# Redesigning a minibinder for ribosomal protein L17

The target was 50S ribosomal protein L17 from Candidatus Hepatoplasma crinochetorum.

Target sequence: MANKNPAQRQSNVHDFARTERIERNQLTDLIIHEKLVTNHRKAKELQKRMDHLITIAKRDDLHGRREVAKVLRNVKVTVNKKEKTVLQKLFEDIAPKYKDRNGGYTRVLKYGNRKGDNSPISIIIFT

Starting binder sequence: SEVMEKLPKLFKKLLKIAKEKKGFDENLEEFKKEVEEALKKFLEENYDEGREVFDDEDLENMSKEEFIEVIAKDLVIVFEVLYEDEKKSQ

Computed backbone of the complex, before any changes:
């Protein structure tokens, strides 16, 4: 059914929801591959969000697992020849590396511009 | 900045060398050491601009030597990503 929603409100809702879906996919991919290439602005946004997820995961409690599960996609990955979920990888393999550090779990590196539009590109990695 | 113009050119040169070497996968770890050394040289030659480009808070208190070491190793990871992407687009 086509209706004429207020363009301003409809546009804001769709842009926010689309952005959230993209970020959830990108956060999931970052955990899977432990690196992610994207434009620099997005990389900095993802950096903040990933550091927050790791902070939650370091506490490793049931509430934190439920919070993170709302963000990450339910996808399986292979770690050391064992299949596990992305959630399990974050809590069991990634976050424990940072038990003695508060913050600074990722780094964003500029390394060039994308062909075509010359936007800055970056990679996020775990430190 | 000039670092952001020069660095992609360095990566392209290194990728070309990697593609032209037969048996590159057999010597990957050795070639990555050559890439790392080239990146360290680049960072030394462009240190001040490098500090402006690579400005994360955890880097602020590093000495020049520490900064170059850390960033060069991270840029080797960028090289690996670019190399793998180029292999897939054959």

All structures and effects on binding here were computed rather than measured, so they are at best educated guesses.

## The binder's loops

The first candidate, D55->G, ranked higher than the starting design and became the reference. Neither residue made a lasting target contact from this binder loop. Nearby, binder V53 lost its packing against target K110, and binder D56 lost its salt bridges to target K44 and R107. These losses did not explain the gain, though glycine may have let the loop adopt a more comfortable shape.

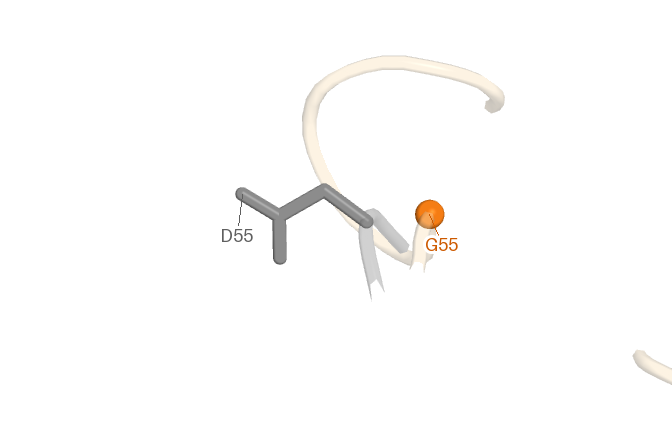
D55->G, with the old binder laid onto the new pose; close-ups show old side chains in gray, new ones in orange and target residues in blue, though none is near enough here. In every panel, a dashed line is a polar contact in that particular model; the text follows the consensus of the predictions, so the two can differ.

With K22->Q, the ranking was essentially unchanged, and the reference was retained. Neither lysine nor glutamine engaged the target from this loop, although elsewhere binder D58 picked up a salt bridge to target R107.

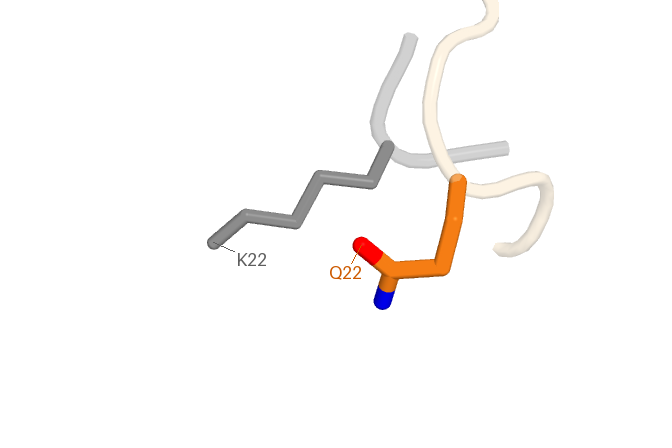
K22->Q, with no target residue close enough to draw.

## Helix 3 and a loop beside target R107

L75->A ranked far lower than the reference. Binder L75 had only grazed target L109, yet with alanine the binder could not be placed reliably on the target. The leucine may have mattered mainly for the binder's own packing.

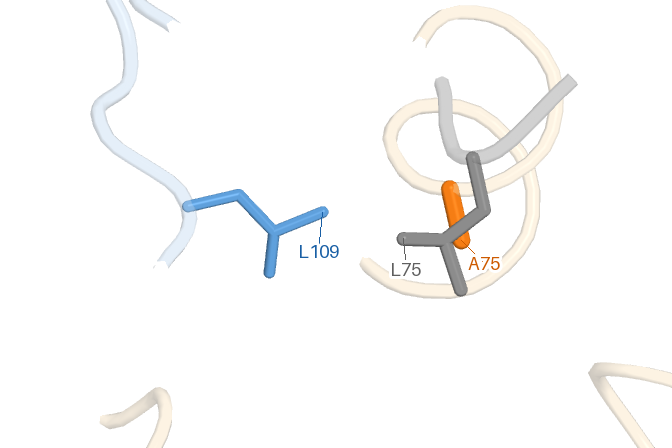
L75->A beside target L109.

The substitution D74->N was predicted to boost binding greatly, and it joined G55 in the new reference. Binder D74 had formed a salt bridge with target R107 while resting against target L109 and I125. Asparagine kept that packing and hydrogen-bonded to R107 instead. Burying a charge beside hydrophobic residues is costly, so a neutral amide of similar size plausibly suited this spot better.

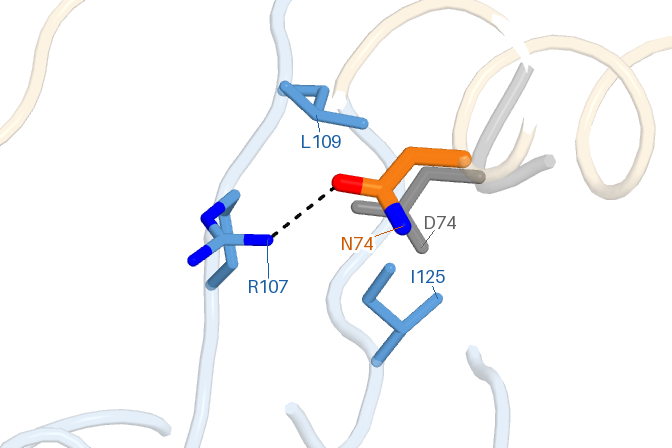
D74->N among target R107, L109 and I125.

The next candidate, I71->V, ranked far lower. Binder I71 had brushed target R107 and L109, whereas valine, one carbon smaller, made no persistent contact. So large an effect suggested that isoleucine also helped to seat helix 3 within the binder.

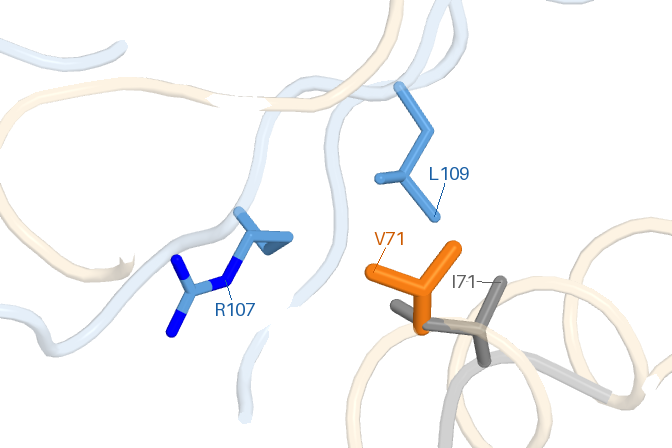
I71->V near target R107 and L109.

V78->A was predicted to diminish binding sharply. Both valine and alanine lay against target Y111 and I123, so no lost partner accounted for the result. Alanine probably filled the space against these large side chains less completely.

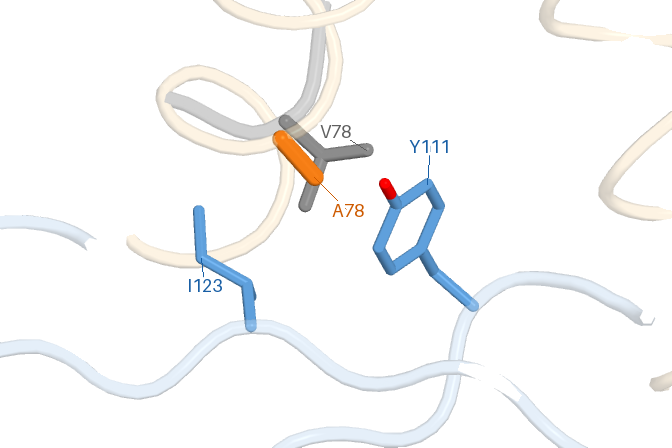
V78->A facing target Y111 and I123.

In a binder loop, L59->R ranked much lower. Leucine had leaned on target R107, and with arginine no dependable binding arrangement emerged. Placing a positive charge beside another arginine was a likely cause, though the uncertain structure could not confirm it.

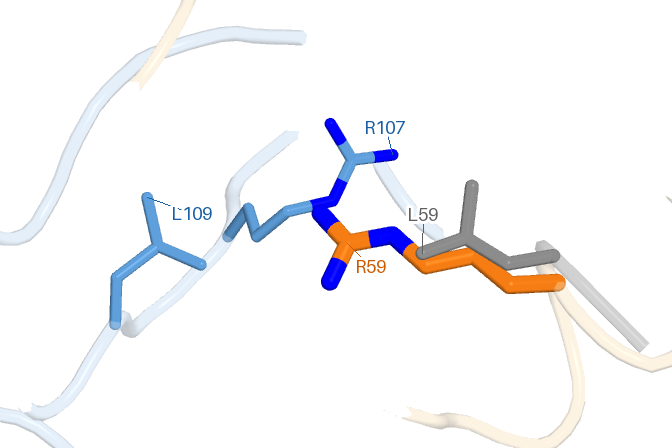
L59->R with target R107 and L109, the variant laid onto the earlier design's pose.

## Helices 1 and 3 along the target's strands

M4->E ranked lower than the reference. Binder M4, in helix 1, had stretched across target K110, Y111 and G112. Glutamate exchanged all of that for a salt bridge to K110, which apparently could not repay the lost packing.

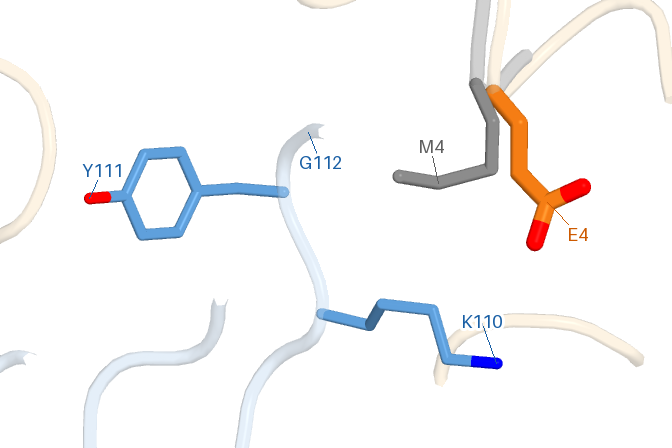
M4->E alongside target K110, Y111 and G112.

In helix 3, V81->F was predicted to diminish binding. Valine had rested on target K35, whereas phenylalanine met target V37 instead. The new partner was more hydrophobic, but the bulky ring may have fitted less well than the compact valine.

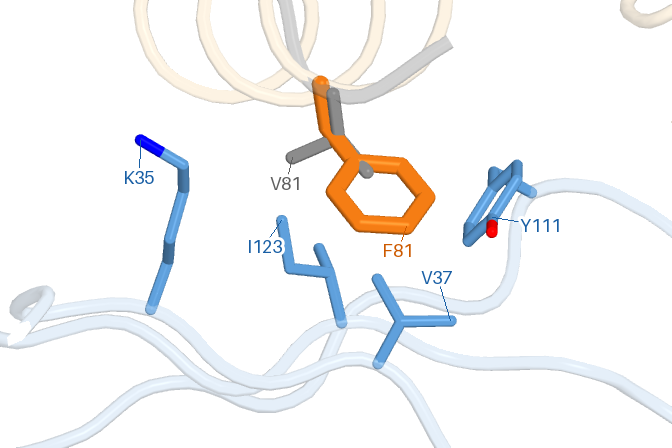
V81->F with target K35, V37, Y111 and I123.

The candidate carrying F11->I ranked far lower. Binder F11 had packed against target Y111, a contact that isoleucine did not maintain. Helix 3 was affected too: binder L75 settled against target L109, while binder I77 left target I125. The aromatic ring may therefore have both engaged the tyrosine and helped to position the helices.

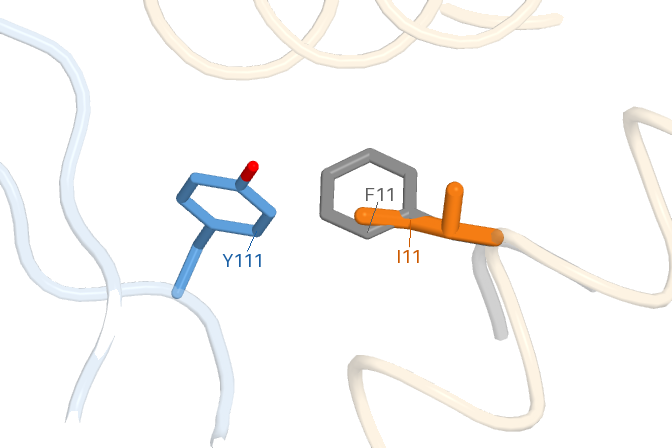
F11->I next to target Y111.

For N74->Q, the prediction was greatly diminished binding. Glutamine preserved the hydrogen bond to target R107 and the packing on target I125, but lost contact with target L109. Since both side chains end in an amide, the extra methylene seemed to spoil the fit. Together with the aspartate result, this suggested that both length and charge mattered here.

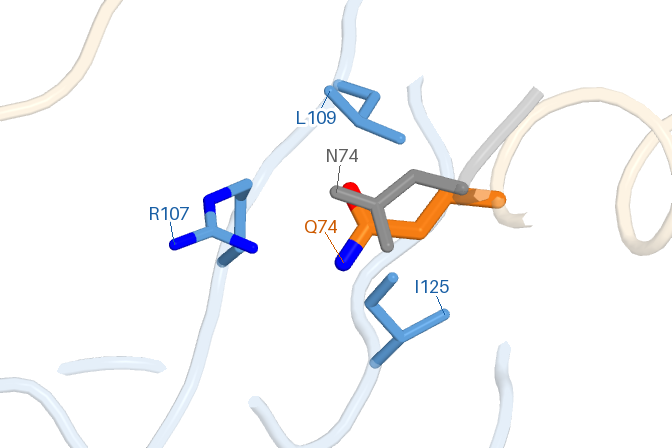
N74->Q among target R107, L109 and I125.

I71->R ranked far below the reference. In place of isoleucine's light contact with target R107 and L109, the arginine variant gave no trustworthy placement on the target. Repulsion from R107 was possible, but the poor showing of valine as well pointed to a need for a hydrophobic side chain of isoleucine's size.

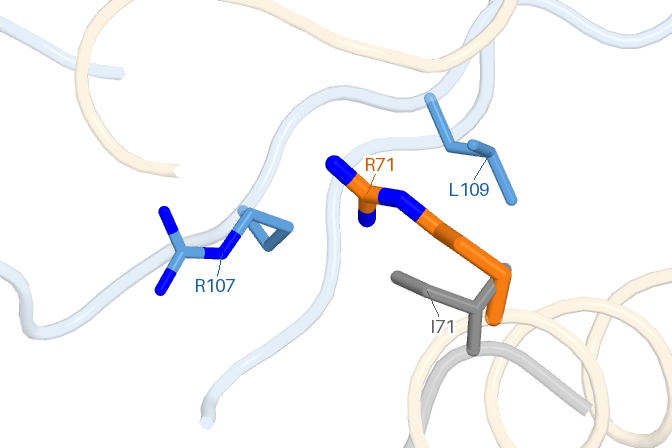
I71->R near target R107 and L109.

Back in helix 1, P8->S was predicted to diminish binding substantially. Binder P8 had only skimmed target Y111 and G112, and serine held no contact. In addition, binder M4 lost target G112 and binder L7 lost target Y111. Proline often disrupts helices, but here it may have shaped helix 1 so that these neighbours reached the target.

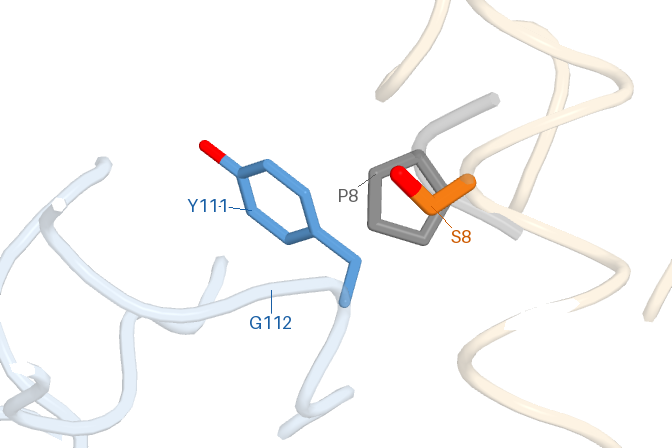
P8->S beside target Y111 and G112.

A lower ranking followed M4->K. Methionine's packing across target K110, Y111 and G112 disappeared, with no stable contact to replace it. Lysine may have been repelled by K110, but because both charges had now fared poorly, loss of the nonpolar side chain was the simpler explanation.

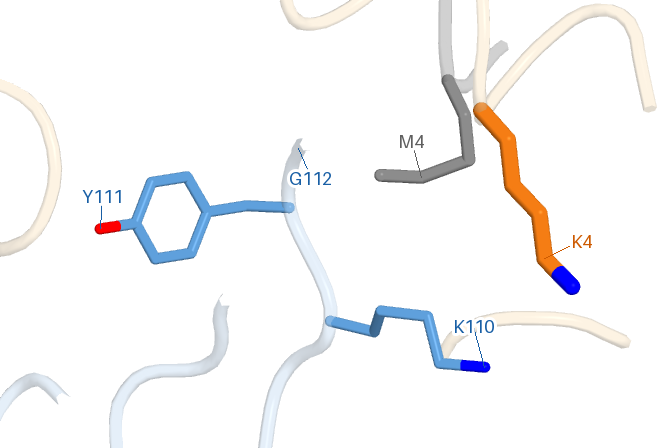
M4->K alongside target K110, Y111 and G112.

## Around target K110 and Y111

F54->Y, in helix 2, ranked higher and was carried into the reference with G55 and N74. Phenylalanine had packed against target L109. Tyrosine kept that contact, added packing against target K110 and hydrogen-bonded to its backbone. The added hydroxyl probably supplied a polar anchor without sacrificing the ring's hydrophobic contact.

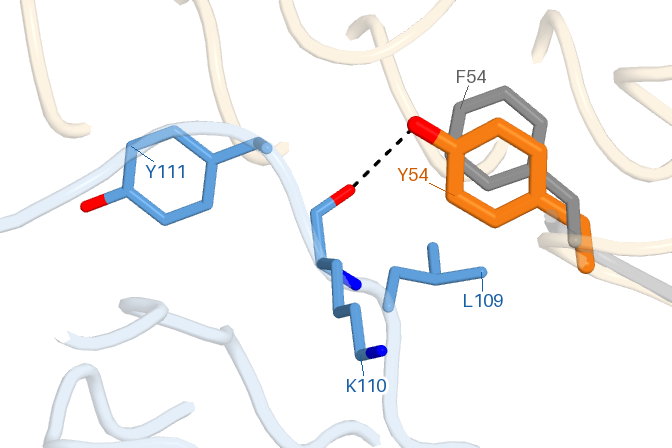
F54->Y with target L109, K110 and Y111.

Against this reference, M4->Q ranked far lower. Where methionine had covered target K110, Y111 and G112, glutamine merely brushed K110, and binder L7 also lost its hold on Y111. Glutamine is uncharged and about as long as methionine, which strengthened the inference that this position needed nonpolar character.

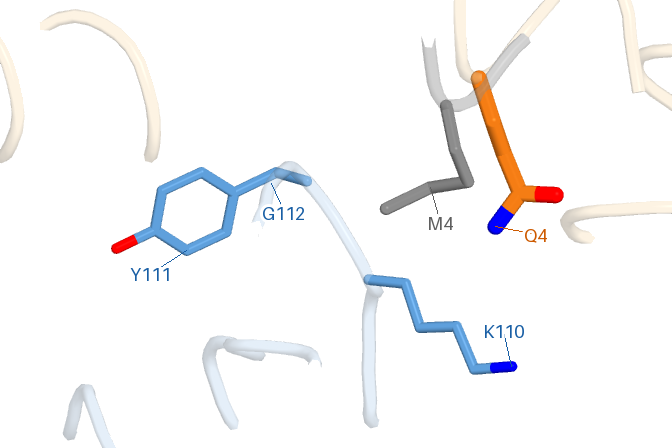
M4->Q alongside target K110, Y111 and G112.

V78->A, tried again with Y54 present, ranked lower. Alanine still touched target Y111 and I123, as valine had, and binder I71 and L75 gained packing against target L109. That adjustment may have softened the cost of the smaller side chain without cancelling it.

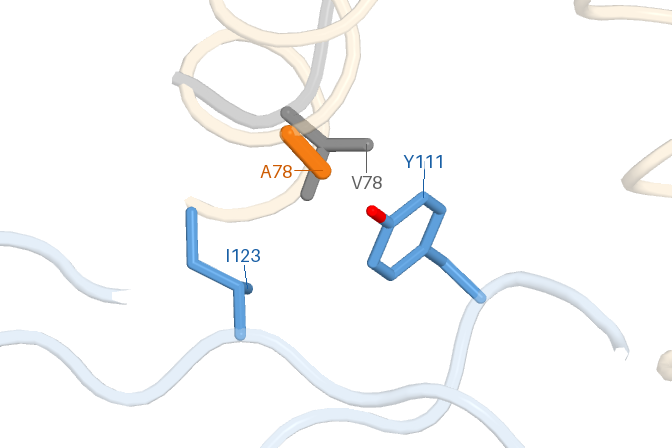
V78->A facing target Y111 and I123.

At the same position, V78->F was predicted to diminish binding. Phenylalanine retained valine's partners, target Y111 and I123, and also reached target V37, I121 and S122. Elsewhere, binder P8 gained packing on Y111, but binder I77 lost target I125. The ring may have nudged helix 3 out of place, so that wider contact came with a poorer fit.

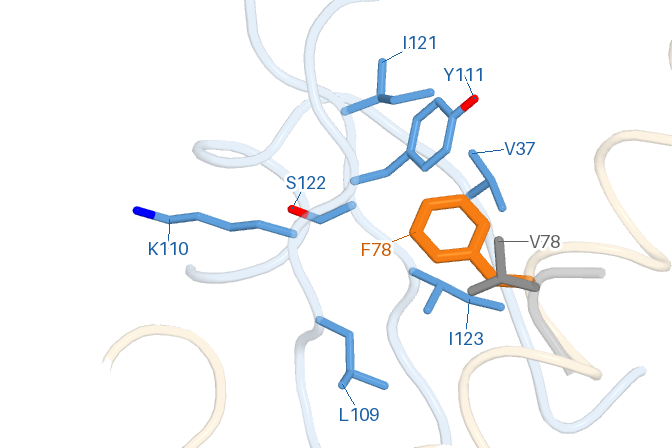
V78->F amid target residues including V37, Y111, I121, S122 and I123.

## The interface as a whole

The best design combined F54->Y/D55->G/D74->N and ranked far higher than the start, with a confidently predicted interface.

Final binder sequence: SEVMEKLPKLFKKLLKIAKEKKGFDENLEEFKKEVEEALKKFLEENYDEGREVYGDEDLENMSKEEFIEVIAKNLVIVFEVLYEDEKKSQ

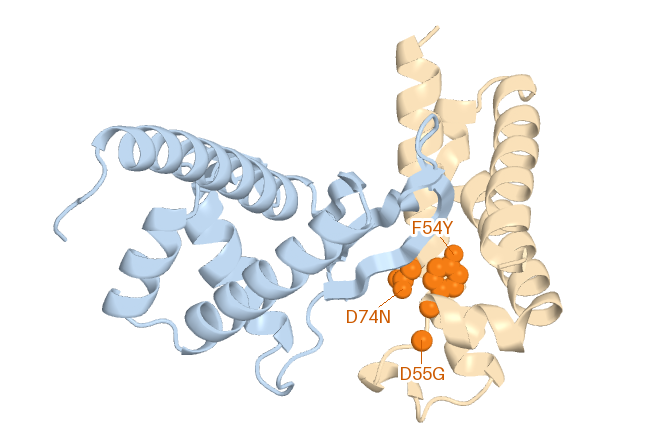
The final complex, with the target in pale blue, the binder in pale orange and the substitutions F54->Y/D55->G/D74->N as orange spheres.

The predictions favored a binder that covered the target's strands with closely fitted, mostly hydrophobic side chains. Binder M4 spanned target K110 to G112, while binder L7, V78 and L82 gathered around target Y111, with V78 also meeting target I123. Binder I77 and V81 rested on target K35, and I77 also reached target I125.

Within that surface, the preferred polar groups were neutral and preserved packing: tyrosine at binder position 54 for the backbone of target K110, and asparagine at binder position 74 for target R107. Glycine was favored over aspartate at binder position 55, for reasons the contacts left unclear.

In the binder, the predictions argued against charged or polar replacements for M4, a longer amide at 74, shrinking or enlarging V78, a bulky ring at 81, and arginine at 59 or 71, near target R107. They also favored keeping the aromatic F11, along with P8, I71 and L75, whose faint contacts with the target understated the cost of replacing them.